User: The target is a bacterial family 1 glycosyl transferase.

Target sequence: MKISIGTNIQEGPWGGGNLFAINFKEFLESNGHKVVFNLDDEDIDIILLTEPRRTSPSSAFTNYNVQDYILYRNPDALAVHRINECDEHKDTNFINKYIAFANRCADATVFVSSWIKDIYVNYEHIENKPYEVILAGANKNIFNANNLVKWNKKINLN

Starting minibinder: GITRFLMVEVEDEDEDEEVDVEVALKITELDDGKISVRVEELVINKEDDEDVSFYAKDIILDDVDELIELIKFIKSGGRPVGPDQEIN

A model of the two together, with the target as the first chain:
Amino acid sequence: MKISIGTNIQEGPWGGGNLFAINFKEFLESNGHKVVFNLDDEDIDIILLTEPRRTSPSSAFTNYNVQDYILYRNPDALAVHRINECDEHKDTNFINKYIAFANRCADATVFVSSWIKDIYVNYEHIENKPYEVILAGANKNIFNANNLVKWNKKINLN
Amino acid sequence: GITRFLMVEVEDEDEDEEVDVEVALKITELDDGKISVRVEELVINKEDDEDVSFYAKDIILDDVDELIELIKFIKSGGRPVGPDQEIN
Repeated sequence: MKISIGTNIQEGPWGGGNLFAINFKEFLESNGHKVVFNLDDEDIDIILLTEPRRTSPSSAFTNYNVQDYILYRNPDALAVHRINECDEHKDTNFINKYIAFANRCADATVFVSSWIKDIYVNYEHIENKPYEVILAGANKNIFNANNLVKWNKKINLN
Repeated sequence: GITRFLMVEVEDEDEDEEVDVEVALKITELDDGKISVRVEELVINKEDDEDVSFYAKDIILDDVDELIELIKFIKSGGRPVGPDQEIN
């Protein structure tokens, strides 16, 4: 399969989003998949939305770009939204609304913890779509291989 | 009825606008053939992307033609929801 990861991998010190994207790319490629970080190809099977804010330097594409891709370029592409942030983490008052709004473009959601899942499912009331909780590991910046394998099986619904 | 989401990007721009607006439509076909649309607007300050406002309104449309006209209005920069006289 071809998977697109919506993380703009940046030089310098690794953040949680960068490390996840690098490790997931290596995992996917070791299982014979192709990985890109854009929406240029017509044959993307799975789109992983990670940072929907176009002004964030870690965003490779937005929820809006994902919808346009599915509507006009490949309707068979599966959109998955990975949610790893919330207002409660950042002591802000806009992130939850932004992420919940962006989630509307996705077919399925991956939450990095049960606590974050509860925020969006129970307090923000996102639409009742398939989701998985896939922990960032002991260090919240690192994913384990078992979770990635489970997530890969869930995504291969086409 | 069946519910669909459509995110609508405002296409035309006055480059002097201070905000970007993202619109999502939650579209539900009603039993009588009418269409219920929840119009959601996310308004983002171009110079401070942490300055975000959210607005929503429910509209009942008679048919698909009215839905198409609503989408065209939004794409052209029309604001069916927003901070005109009320805040949600």

Every structure and outcome here reflects a computed view of the interface, not a laboratory measurement.

Is binding to the target worse or better with the binder mutation E22Q?

Expert: Neither; predicted binding is about the same, so the starting design remains the parent. Binder E22, on strand 2, forms a salt bridge with target R54 and rests against target F101. Glutamine keeps the shape but drops the charge, which suggests the charge is dispensable here, though the variant cannot be placed reliably.

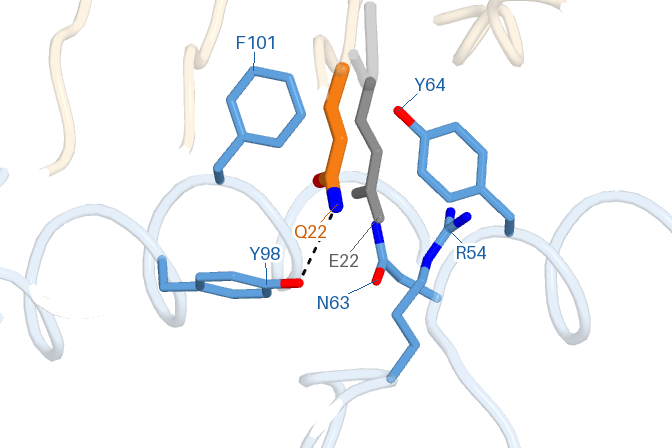
E22Q is shown with the old side chain in gray, the new one in orange, and target R54, Y64 and F101 among the residues in blue. These views use one predicted model apiece and draw its polar contacts as dashes; only those that persist from model to model count as bonds in the text.

User: Does E40K+D49E improve complementarity at the interface?

Expert: No, predicted binding worsens, and the parent stays. Binder E40, on strand 3, pairs with target R104, while binder loop residue D49 pairs with target R53 and hydrogen bonds to target T55. Lysine could repel R104, and the longer glutamate could misalign the loop's contacts. With no dependable structure and both changes made together, their shares are unknown.

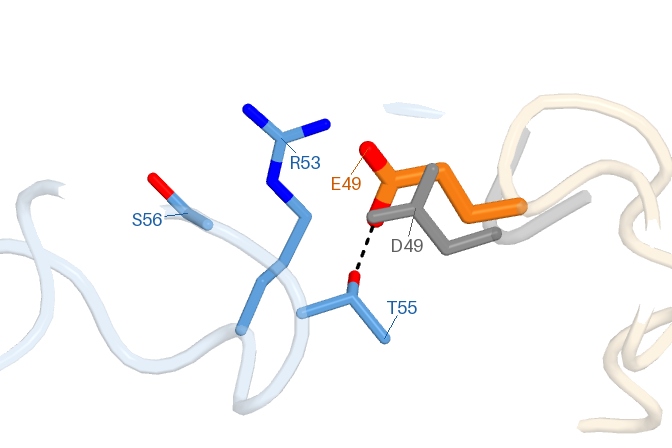
D49E is shown with target R53, T55 and S56.

User: State how M7P+A24M+D49E+F54L alters the interaction with the target.

Expert: The predicted interaction is diminished, and the set is dropped. Binder M7, A24 and F54, on strands 1, 2 and 4, all touch target F101. Proline lacks the amide hydrogen that M7's backbone bond to target Q67 may need, methionine may crowd position 24, and leucine removes an aromatic ring. D49E again alters the partner of target R53. These remain possibilities, since the variant's placement is uncertain.

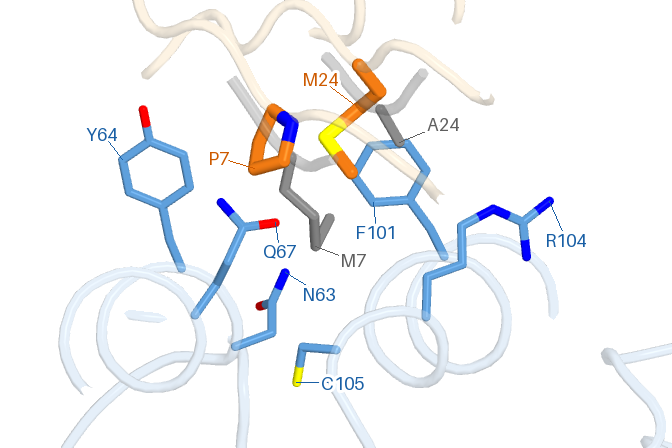
M7P and A24M are laid onto the parent's pose beside target Y64, Q67 and F101.

User: Is binding worse or better with M7L?

Expert: Better, in the prediction, and this becomes the parent. Like methionine, binder L7 lies against target Y64, Q67 and F101 and keeps the backbone hydrogen bond to Q67. It also reaches target N63. Leucine may suit this partly aromatic patch by offering a similar hydrophobic bulk with less flexibility.

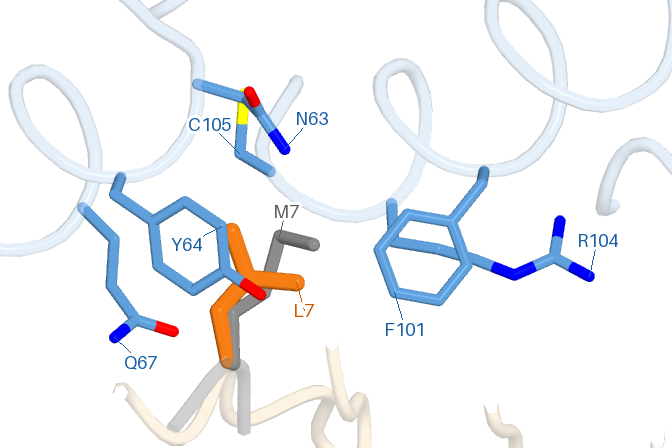
M7L is shown with target N63, Y64, Q67 and F101.

User: Does A24E improve the fit to the target?

Expert: No, predicted binding is far worse, so A24 stays. This small binder residue on strand 2 sits against target F101. No reliable arrangement emerges for the variant, but glutamate would probably force a larger, charged group against the ring, with little room for water to solvate it.

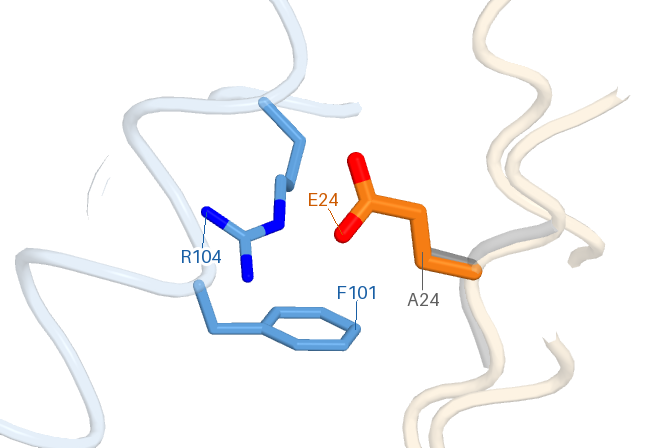
A24E is laid onto the parent's pose beside target F101 and R104.

User: How does P80V alter the interaction?

Expert: It is predicted to weaken, and proline is retained. Binder P80 lies in a loop with no consistent target contact, and the variant has no trustworthy placement, so contacts do not explain the result. Proline's rigidity might help shape the loop.

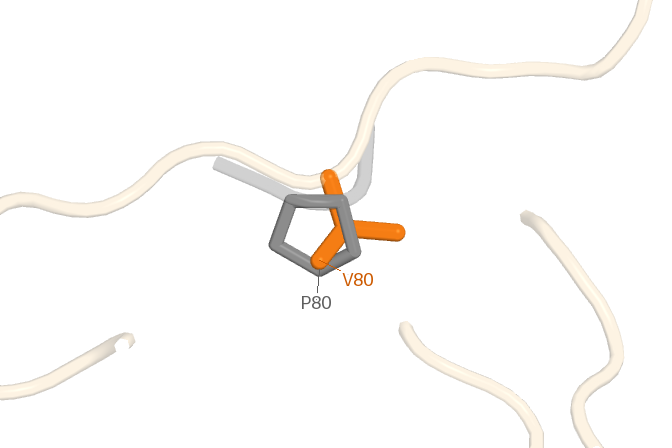
P80V is shown, with no target residue near enough to draw.

User: Is binding worse or better with V52W?

Expert: Far worse, as modelled, and the parent is unchanged. Binder V52, on strand 4, touches target F94 and makes a backbone hydrogen bond to target K97. Valine suits a strand, and the much larger tryptophan may prevent this close approach, although its own contacts are unresolved.

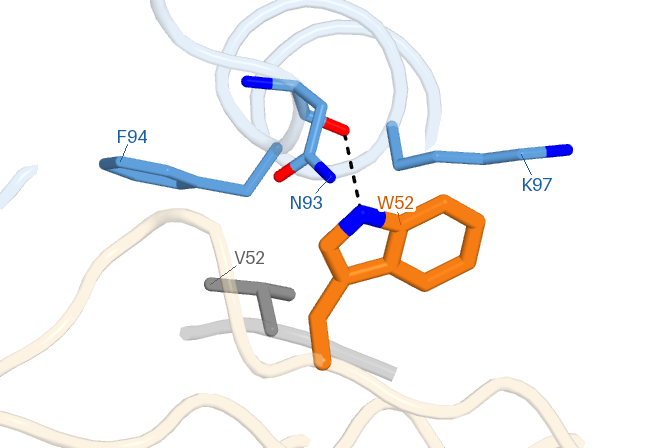
V52W is shown with target N93, F94 and K97.

User: Does F5Y+Y55R improve complementarity?

Expert: Yes, predicted binding improves, and both mutations enter the parent. On strand 1, binder Y5 keeps the ring's contacts with target R104 and E127 and adds a hydrogen bond to E127. Binder position 55, on strand 4, has no lasting target contact with either residue. Elsewhere, binder V52 gains packing against target K97 and binder I87 against target H125, while binder L7 leaves target F101 and binder E40 nears the like-charged target E127. This round alone cannot credit either mutation.

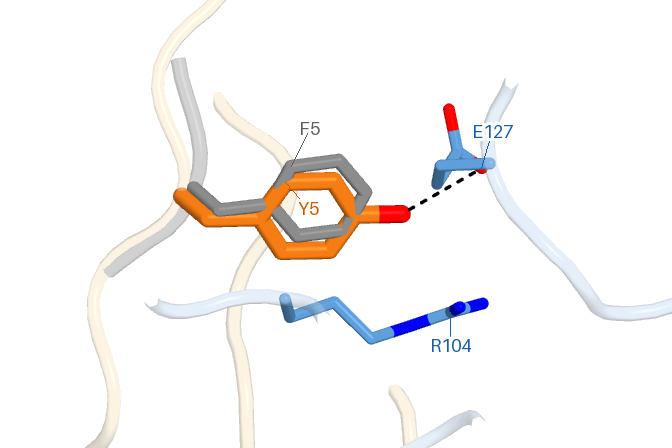
F5Y is shown with target R104 and E127.

User: State how Y5F+L6F+L7Q+I59L alters the interaction.

Expert: The predicted interaction is greatly diminished, and none is kept. On strand 1, binder F5 loses the hydrogen bond to target E127, F6 presses on target Q67 and L71 where leucine only grazed them, and Q7 hydrogen bonds to target N63 and the backbone of target F101. Binder position 59, on strand 4, stays out of steady contact. Meanwhile, binder F54 loses target F101 and H125, and binder V52 loses its bond to target K97. The gains on strand 1 may come at the cost of strand 4.

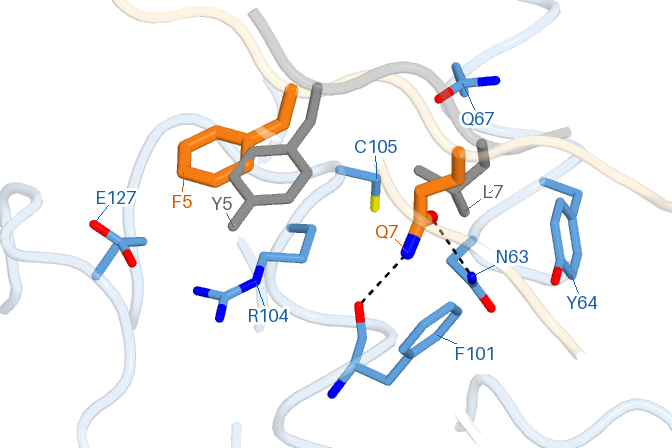
L7Q and Y5F are shown with target N63, Y64, Q67, F101, R104 and E127.

User: Is binding worse or better with R55Y alone?

Expert: Worse, by prediction, so R55 stays. Neither side chain steadily touches the target. Binder I87 loses target H125, yet binder Y5 gains a hydrogen bond to target R104, binder L7 regains target F101, and binder D20 pairs with target R54. These shifts do not readily explain the decline, but it suggests that R55 helps this parent indirectly.

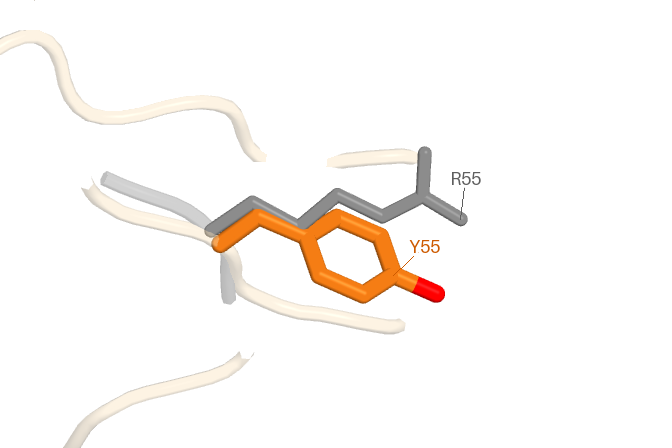
R55Y is shown, with no target residue within drawing range.

User: Does F54W improve complementarity at the interface?

Expert: Yes, binding is predicted to improve, and W54 joins the parent. On strand 4, binder F54 touches target F101 and H125. Tryptophan keeps both and extends to target K97, A100 and R104, so its broader ring probably fills space that phenylalanine leaves open. Binder N88 also gains a backbone hydrogen bond to target Y123, and binder E40 is no longer close to target E127.

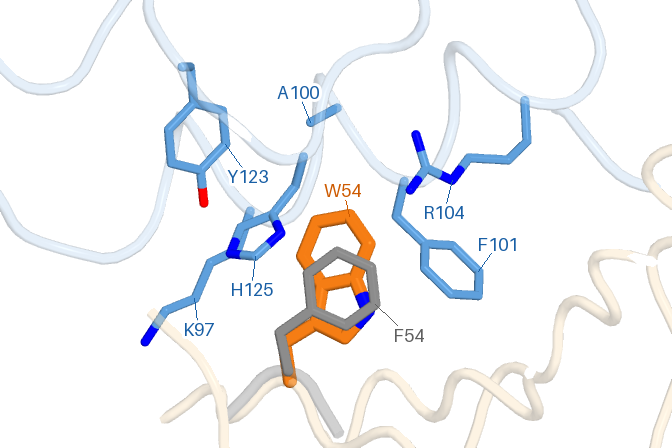
F54W is shown with target K97, A100, F101, R104, Y123 and H125.

User: How does L7I+N88G alter the interaction?

Expert: The computed interaction is diminished, and the parent stands. Binder I7 keeps leucine's side-chain partners and adds target C105, but loses the backbone bond to target Q67. Binder E22 and V23 lose their contacts with target Y64, although binder E9 now touches it. At the binder's end, G88 keeps a backbone bond to target H125 but loses the one to target Y123. Either isoleucine's branching near the backbone or glycine's flexibility could be responsible.

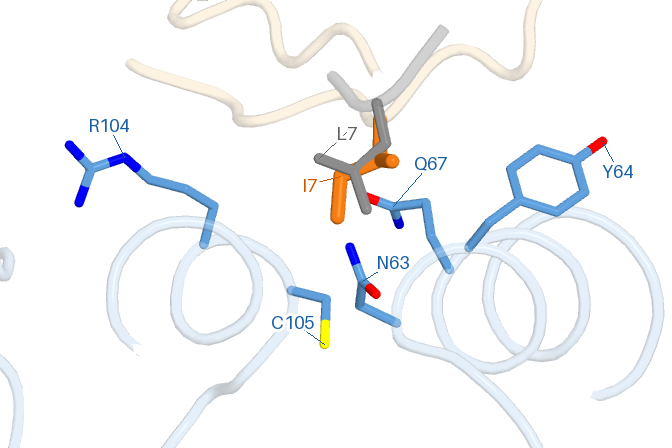
L7I is shown with target N63, Y64, Q67 and C105.

User: Is binding worse or better with E22S+E40T+V52W+I87L?

Expert: Far worse in the prediction, and all are discarded. Serine shortens binder E22, which lies against target Y64 and F101. Threonine removes the charge facing target R104, and I87L reshapes a loop contact with target H125. The variant's contacts cannot be assigned, but V52W is strongly unfavorable alone in an earlier parent and may contribute here.

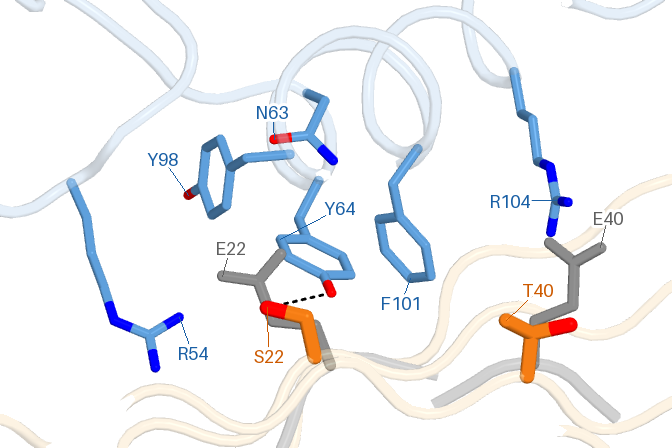
E22S and E40T are shown with target R54, Y64, F101 and R104.

User: Does E40K alone improve complementarity?

Expert: No, predicted binding worsens sharply, so E40 stays. Binder E40 forms a salt bridge with target R104, and lysine would put two positive charges together. The variant has no reliable bound structure, but lost attraction and added repulsion are a likely explanation.

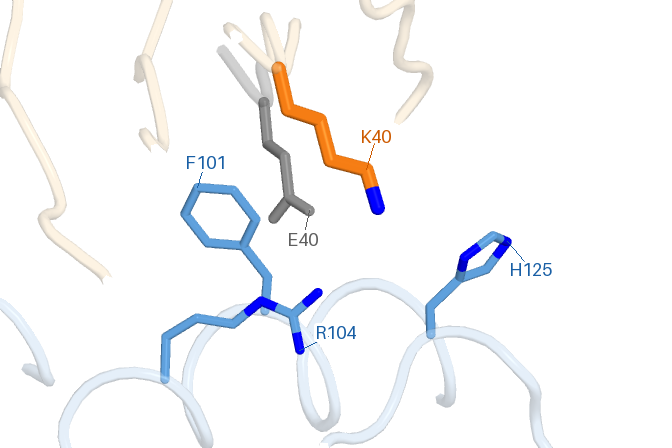
E40K is laid onto the parent's pose beside target F101, R104 and H125.

User: State how Y5F+L7M alters the interaction.

Expert: It leaves the predicted interaction about the same, and the parent is retained. Binder F5 gives up hydrogen bonds to target R104 and E127 but still lies against both and reaches target K129. Binder M7 trades target N63 for F101 and C105. Elsewhere, binder K26 gains packing with target E127, while binder W54 loses target H125 and binder N88 loses target Y123. The gains and losses may roughly cancel.

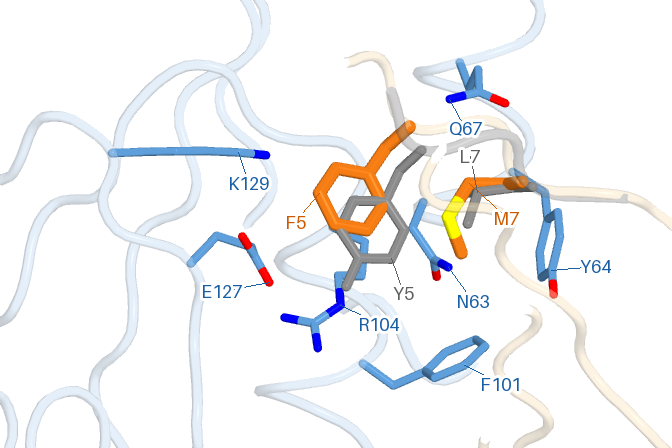
L7M and Y5F are shown with target Y64, Q67, F101, R104, E127 and K129.

User: Is binding worse or better with L6R+E22H+A24L+E40K?

Expert: Far worse, as computed, and nothing carries forward. Binder L6 only brushes target Q67 and L71, whereas binder E22 and A24 both meet target F101, where histidine and leucine may fit poorly. No dependable placement is available to test that, and reversing the charge opposite target R104 could be enough by itself.

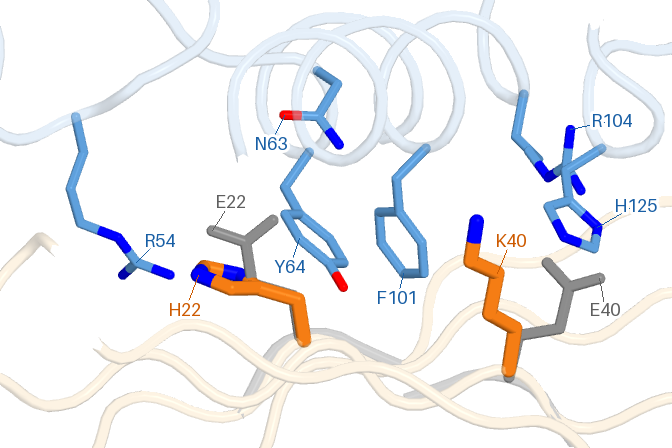
E22H and E40K are laid onto the parent's pose beside target R54, Y64, F101 and R104.

User: Does Y5F+L7M+R55Y+S76R improve the fit to the target?

Expert: Yes, predicted binding improves, making this the parent. Binder F5 stays against target R104 and E127 without tyrosine's hydrogen bonds. Binder M7 keeps target Y64 and Q67 and adds F101, R104 and C105, but loses N63 and the backbone bond to Q67. Binder N88 loses its bond to target Y123. Neither binder position 55 nor helix position 76 steadily touches the target, before or after.

Since Y5F+L7M is about neutral, the gain seems to depend on adding R55Y+S76R, which the contacts do not explain. R55Y is unfavorable in an earlier parent, and S76R is never tested alone.

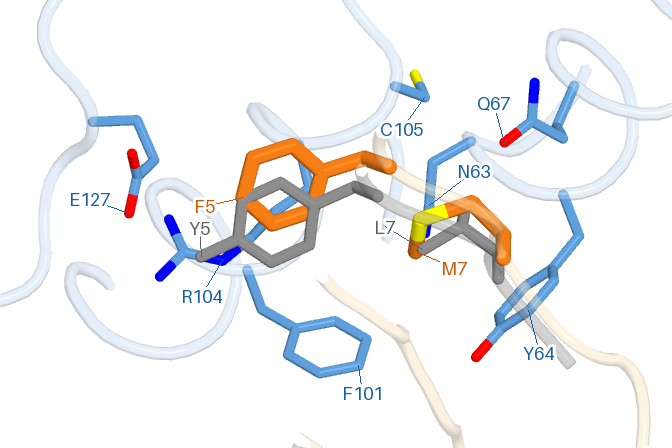
L7M and Y5F are shown with target Y64, Q67, F101, R104, C105 and E127.

User: Which design is best overall?

Expert: This latest parent, which is predicted to bind far better than the start. Binder positions 5, 7 and 55 have returned to their original residues, leaving F54W+S76R as the net change.

Final sequence: GITRFLMVEVEDEDEDEEVDVEVALKITELDDGKISVRVEELVINKEDDEDVSWYAKDIILDDVDELIELIKFIKRGGRPVGPDQEIN

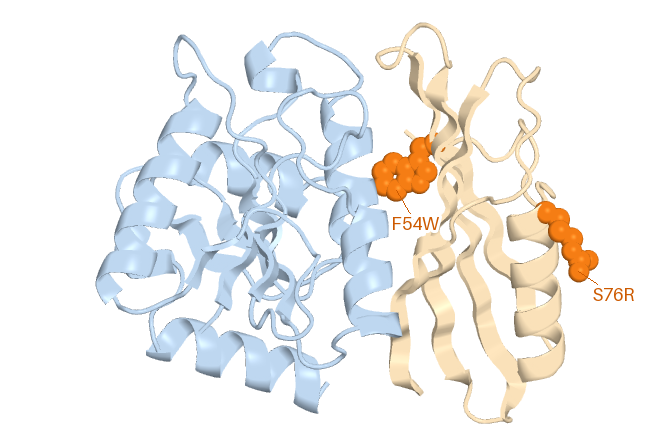
The whole complex is shown with the target in pale blue, the binder in pale orange and the side chains changed by F54W+S76R as orange spheres.

User: What does this target want from a binder?

Expert: The predictions favor a sheet that lays hydrophobic side chains over target Y64, F94, Y98 and especially F101. On the binder, that means a broad tryptophan at 54, methionine or leucine at 7, a small alanine at 24 and a compact valine at 52. Binder L42 and I44 also cover target Y98, though neither is varied. Phenylalanine or tyrosine at binder position 5 suits target R104 and E127.

Around this patch, the predictions favor complementary charges, most clearly binder E40 opposite target R104. Binder D49, E22 and K26 pair with target R53, R54 and E127 respectively, although glutamine is tolerated at 22 in the starting design.

They disfavor lysine at binder position 40, glutamate at 24, tryptophan at 52 and valine in place of P80. Proline, glutamine or isoleucine at 7, and larger hydrophobic residues at 24, also appear in poorer designs, but only alongside other mutations.